Q: What is the target, and where is the binding site?

A: It is a DUF4351 domain-containing protein from a Poribacteria bacterium. The site is a mostly helical surface bordered by loops.

Q: Here is the target: MAKSMADVLREEGIKRGREEGKAQAKRENIIKLLQIRFENVPETVTQKVKRIRSLSRLNSLFEKAASIDSLDDFDE

And the starting binder, a nanobody: QVQLQESGGGLVQAGGSLRLSCAVSGITSPPHAMYWYRQAPGKQRELVAIISKNLVPAYADSAKGRFTISRDNTKNTVYLQMDNLKPEDTAVYYCNAELNGRQYWGQGTQVTVSS

How do they meet?

A: Both the structures and the binding outcomes here are computed, not measured. Numbering is sequential along each chain, without an antibody scheme. Binder Leu47, Ile50, Val56 and Ala60 cover a hydrophobic patch of target Leu33, Ile36, Phe62 and Ala66. Binder His32, Tyr35 and Glu98 surround target Arg37.

Q: Calling the best design so far the incumbent, does binder Gln103 to Arg bind more tightly?

A: Yes, more tightly, by prediction, and it becomes the incumbent. Glutamine in this CDR3 position only grazes the target, whereas arginine hydrogen-bonds to the backbone of target Ala66. That reach may outweigh placing a positive charge near target Arg37.

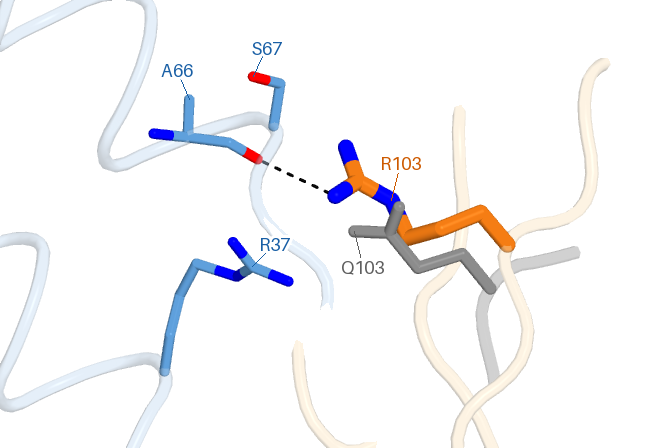
Gln103 to Arg, with the old side chain gray, the new one orange, and target Arg37, Ala66 and Ser67 blue. The close-ups each come from a single predicted structure, whose polar contacts are dashed; the discussion ignores those that don't recur across predictions.

Q: Can the Ser52 to Asp variant out-bind the incumbent?

A: No, it is predicted to fall far short. Either CDR2 residue merely brushes target Ile36, so the contacts don't explain the drop. A charge beside that hydrophobic residue may be costly.

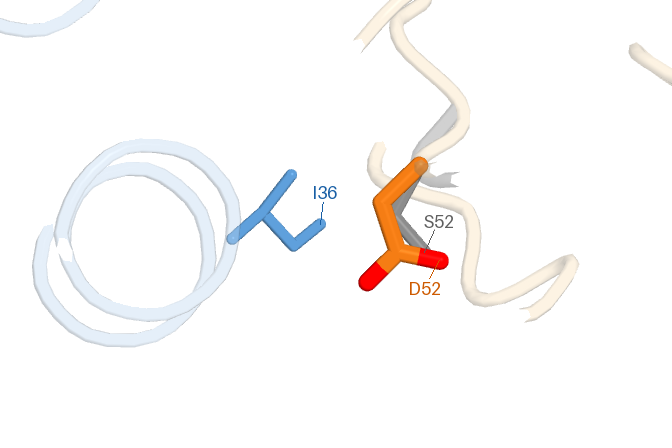
Ser52 to Asp beside target Ile36.

Q: Would His32 to Arg, Tyr35 to Thr and Ile50 to Ser together bind weaker or stronger?

A: Stronger, the prediction says, and all three carry forward. In CDR1, Arg32 trades hydrogen bonds to the target backbone for a salt bridge with target Glu39, while Thr35 gives up the bond to target Arg37. Ser50 in CDR2 loses most of isoleucine's packing, but binder Ala33 settles against target Ile36. No single swap can take the credit.

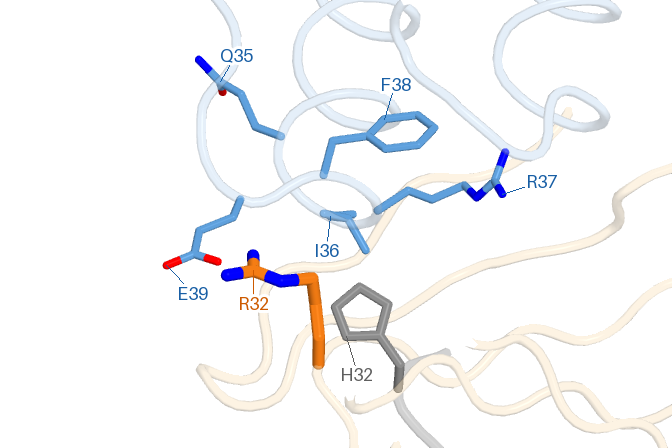
His32 to Arg near target Arg37, Phe38 and Glu39.

Q: What is the expected outcome of Ile51 to Tyr, Glu98 to Asp and Arg103 to Tyr?

A: Probably greatly diminished binding. The incumbent's Glu98 and Arg103 form salt bridges with target Arg37 and Asp69, respectively. Shortening one and neutralising the other could disrupt both, but the variant cannot be placed reliably.

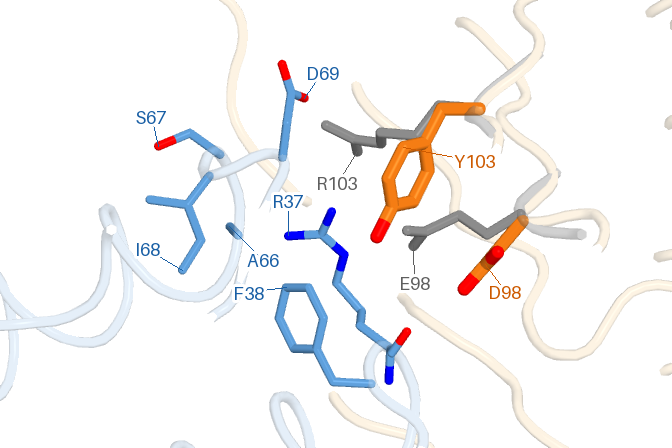
Arg103 to Tyr and Glu98 to Asp, overlaid on the incumbent's pose near target Arg37 and Asp69.

Q: Summarise the binding consequence of Tyr59 to Trp.

A: Reduced predicted binding. This CDR2 position bonds to target Asn29 through its backbone with either ring, so the contacts leave the loss unexplained.

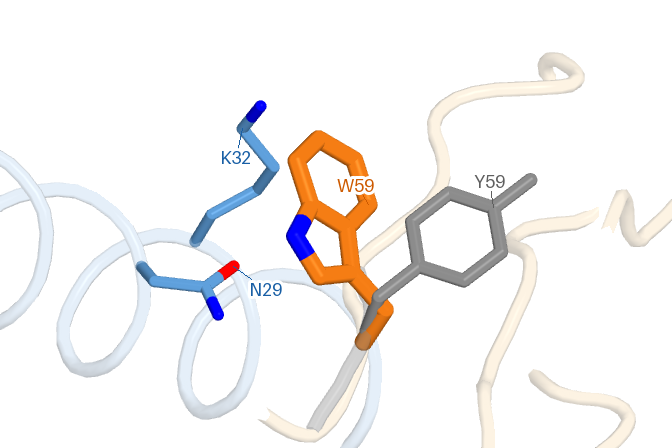
Tyr59 to Trp beside target Asn29 and Lys32.

Q: With Arg32 to His and Ala58 to Val, does the variant bind more tightly than the incumbent?

A: Yes, it is predicted to, and both swaps stay. His32 gives up the salt bridge with target Glu39 but regains a hydrogen bond to the backbone of target Arg37. In CDR2, Val58 keeps alanine's packing against target Lys32 and Leu33 and also reaches Ile36, plausibly covering the hydrophobic patch better. Neither swap is isolated.

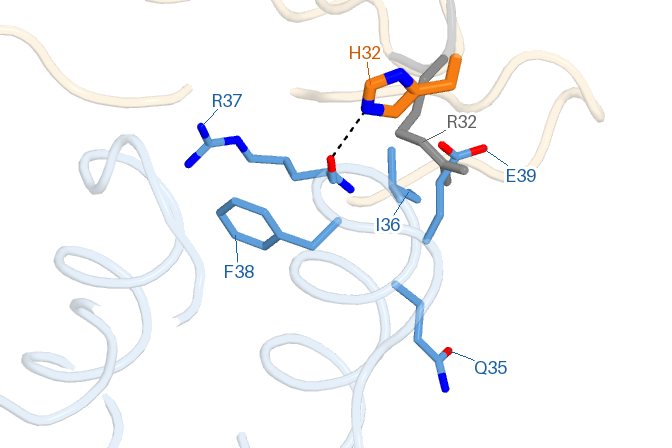
Arg32 to His near target Arg37 and Glu39.

Q: Can His32 to Leu out-bind this incumbent?

A: No, its modelled binding falls short. Leucine lies against target Phe38 and Glu39, but its side chain cannot hydrogen-bond and it loses touch with target Arg37, which probably matters more.

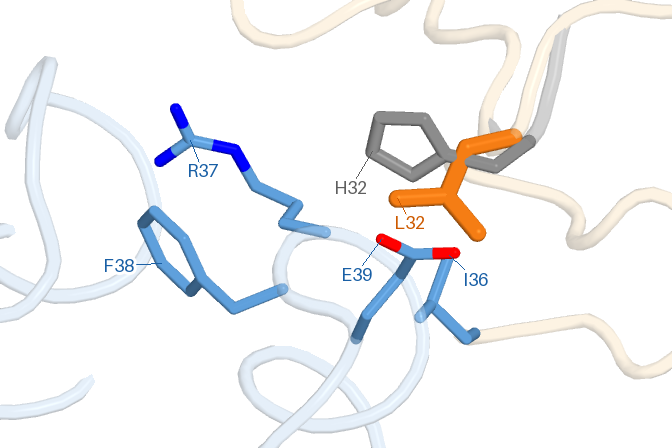
His32 to Leu beside target Arg37, Phe38 and Glu39.

Q: Would Glu98 to Leu with Arg103 to Asp bind weaker or stronger?

A: Much weaker, by prediction. Leu98 still rests against target Arg37 but cannot pair with its charge, and Asp103 makes no lasting contact. Losing both CDR3 salt bridges is the likely cause.

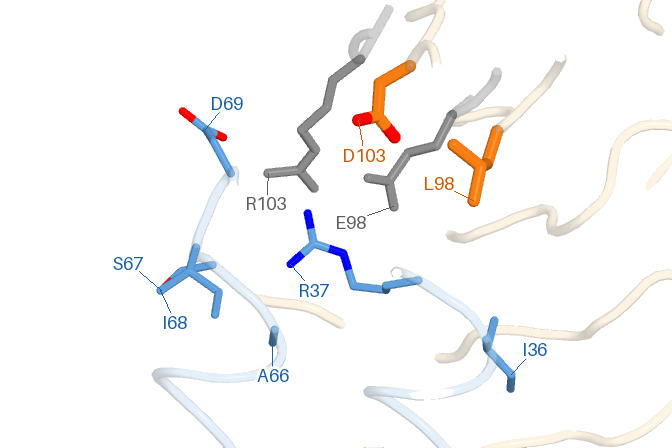
Arg103 to Asp and Glu98 to Leu near target Arg37 and Asp69.

Q: What is expected from Thr35 to Tyr, Val58 to Ala and Arg103 to Gln?

A: Probably much poorer binding, with no dependable structure from which to read contacts. This variant amounts to the starting sequence with Ser50, suggesting that serine there relies on accompanying swaps.

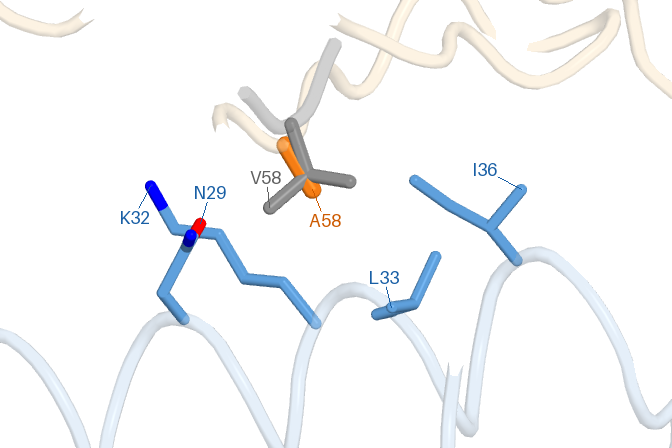
Val58 to Ala near target Lys32, Leu33 and Ile36.

Q: What is the binding consequence of Ser52 to Tyr?

A: Reduced binding, as computed. Tyrosine keeps the packing against target Ile36 and adds a hydrogen bond to target Glu39, but binder His32 stops packing against target Arg37. The bulky ring may disturb a more valuable contact than it adds.

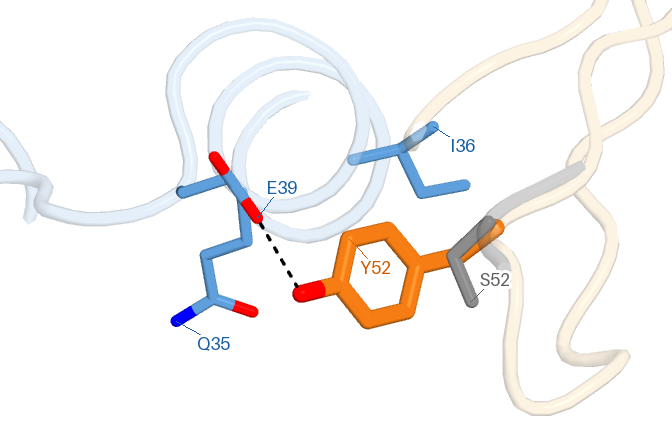
Ser52 to Tyr beside target Ile36 and Glu39.

Q: Does Ile51 to Tyr with Glu98 to Tyr bind more tightly than the incumbent?

A: No, far less tightly, by prediction. Binder position 51 hardly reaches target Ile36 either way. Tyr98 lies against target Arg37 and Glu39 without a salt bridge, and binder His32 loses its hold on that arginine.

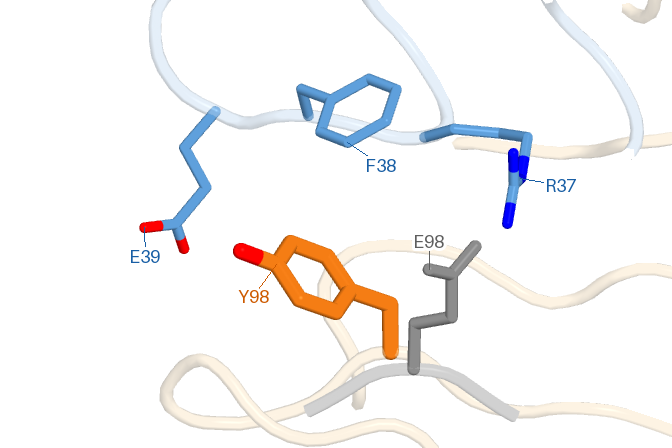
Glu98 to Tyr near target Arg37, Phe38 and Glu39.

Q: Can His32 to Tyr, Glu98 to Asn and Arg103 to Glu together out-bind the incumbent?

A: No, predicted binding falls far short. Tyr32 bonds to the target backbone at Gln35 and Glu39 instead of Arg37, which Asn98 scarcely reaches. Glu103 leaves target Asp69 to pair with target Arg37, but the relocated salt bridge apparently cannot compensate.

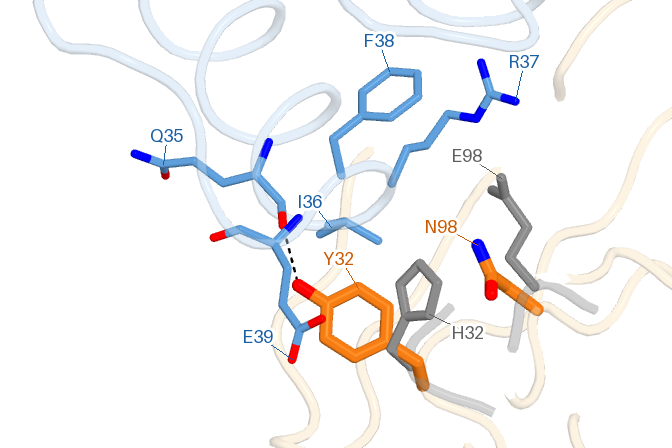
His32 to Tyr and Glu98 to Asn near target Gln35, Arg37 and Glu39.

Q: Would Ile51 to Tyr, Glu98 to Trp and Arg103 to Asp bind weaker or stronger?

A: Far weaker is the prediction, and no trustworthy pose emerges. Tryptophan cannot pair with target Arg37's charge, and aspartate might repel target Asp69, though that is inference from chemistry alone.

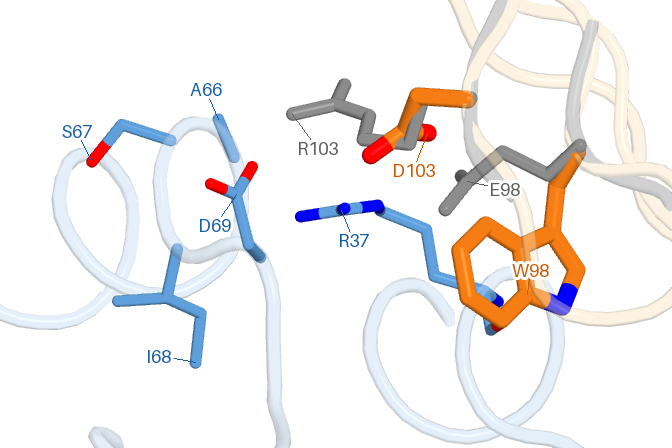
Arg103 to Asp and Glu98 to Trp, overlaid on the incumbent's pose near target Arg37 and Asp69.

Q: What is the expected outcome of Arg103 to Gln alone?

A: Probably unchanged binding, so arginine stays. Glutamine replaces the salt bridge to target Asp69 with a hydrogen bond and removes the like charge near target Arg37. These effects may cancel, so arginine's earlier advantage seems to depend on context.

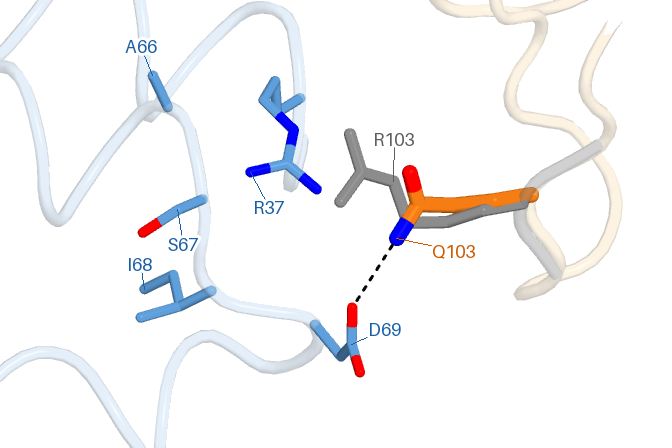
Arg103 to Gln near target Arg37 and Asp69.

Q: Summarise the consequence of Glu98 to Tyr alone.

A: Sharply reduced predicted binding. The salt bridge to target Arg37 disappears, as do binder His32's contacts with it, and new hydrogen bonds from binder Tyr37 and Arg103 don't appear to compensate. This swap therefore suffices for a large loss without Tyr51.

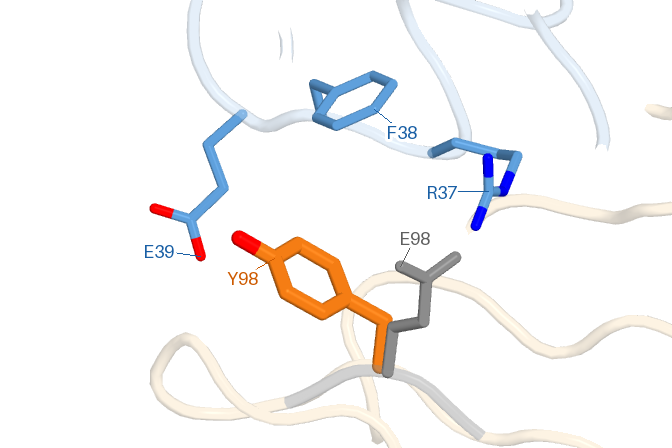
Glu98 to Tyr beside target Arg37 and Glu39.

Q: Does His32 to Leu with Arg103 to Gln bind more tightly than the incumbent?

A: No; modelled binding is far weaker. Leu32 packs only against target Glu39, while Gln103 hydrogen-bonds to target Asp69. The pair fares worse than either swap alone, suggesting Arg103 matters more once His32 is gone.

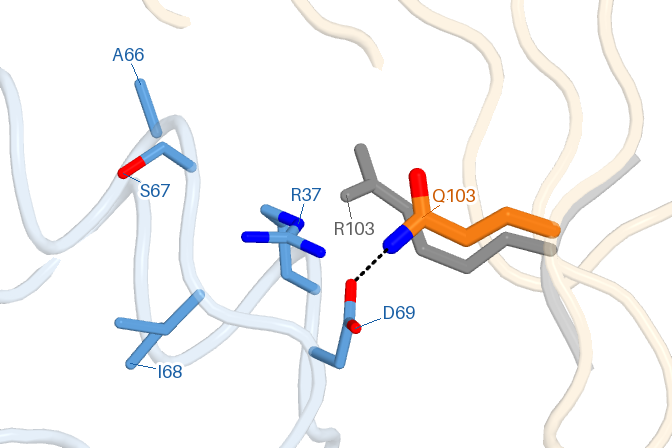
Arg103 to Gln near target Arg37, Ala66 and Asp69.

Q: Do His32 to Tyr, Val56 to Ile and Val58 to Ser tighten binding?

A: No, they are predicted to loosen it greatly. Tyr32 shifts its hydrogen bonding to the backbone of target Gln35 and Phe38, while Ile56 meets target Lys32 as valine does. Ser58 gains a bond to target Asn29 but loses target Ile36. The blame cannot be apportioned.

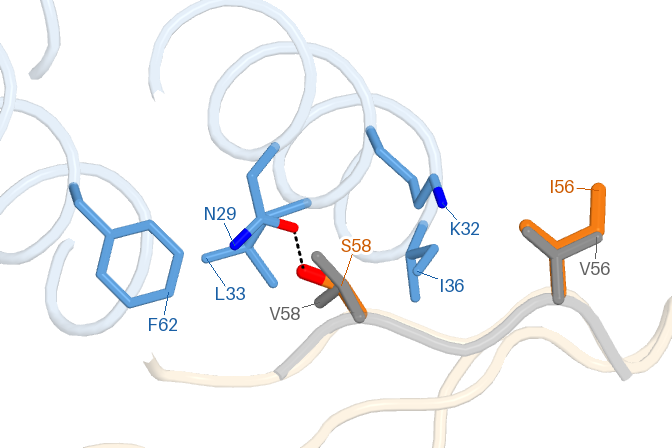
Val58 to Ser and Val56 to Ile near target Asn29, Lys32 and Ile36.

Q: Can Ile51 to Val out-bind the incumbent?

A: No, it ties in the prediction, and isoleucine stays. Both only skim target Ile36, so the extra carbon probably contributes little.

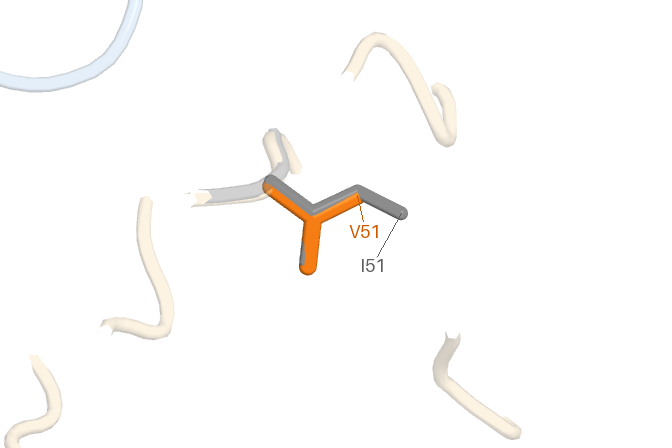
Ile51 to Val, with no target residue close enough to draw.

Q: Would Tyr59 to Leu bind weaker or stronger?

A: Probably neither; predicted binding is roughly equal, so tyrosine stays. The backbone bond to target Asn29 persists. The ring seems dispensable, although tryptophan's result shows that not every side chain suits.

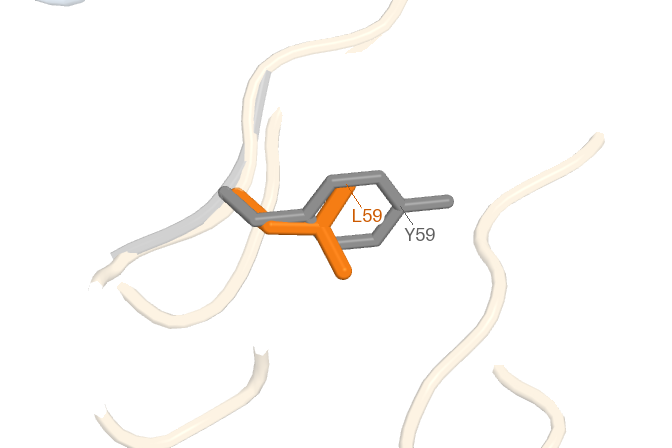
Tyr59 to Leu, with no target residue near enough to show.

Q: Which design is best overall?

A: The one with Tyr35 to Thr, Ile50 to Ser, Ala58 to Val and Gln103 to Arg. It has a confidently modelled interface and is predicted to bind far better than the start.

Its sequence is: QVQLQESGGGLVQAGGSLRLSCAVSGITSPPHAMTWYRQAPGKQRELVASISKNLVPVYADSAKGRFTISRDNTKNTVYLQMDNLKPEDTAVYYCNAELNGRRYWGQGTQVTVSS

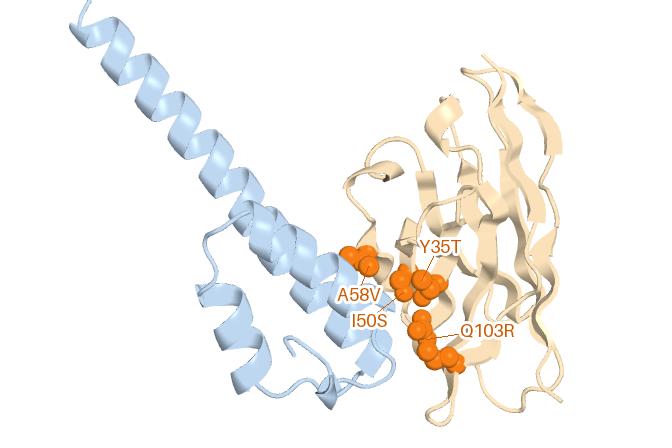
The whole final complex, with the target pale blue, the binder pale orange and side chains that differ from the start as orange spheres.

Q: What does this target want from a binder?

A: The predictions favor holding target Arg37 with two binder residues: glutamate at 98 for its charge and histidine at 32 for its backbone. They also favor nonpolar cover for the hydrophobic patch, with binder Val58 and Ala33 against target Ile36, and binder Leu47 against target Leu33, Phe62 and Ala66. Binder position 103 suits a hydrogen-bond donor facing target Asp69, either arginine or, with His32 present, glutamine. Position 52 does best as serine, while 51 tolerates valine and 59 leucine.

They argue against replacing binder Glu98, since every variant lacking it fares far worse, and against Leu32, Asp52, Tyr52 or Trp59 in the binder. Tyrosine at 32 and acids at 103 also look unfavorable, though they appear only alongside other swaps. Extra contacts seem not to pay when they loosen the hold on target Arg37.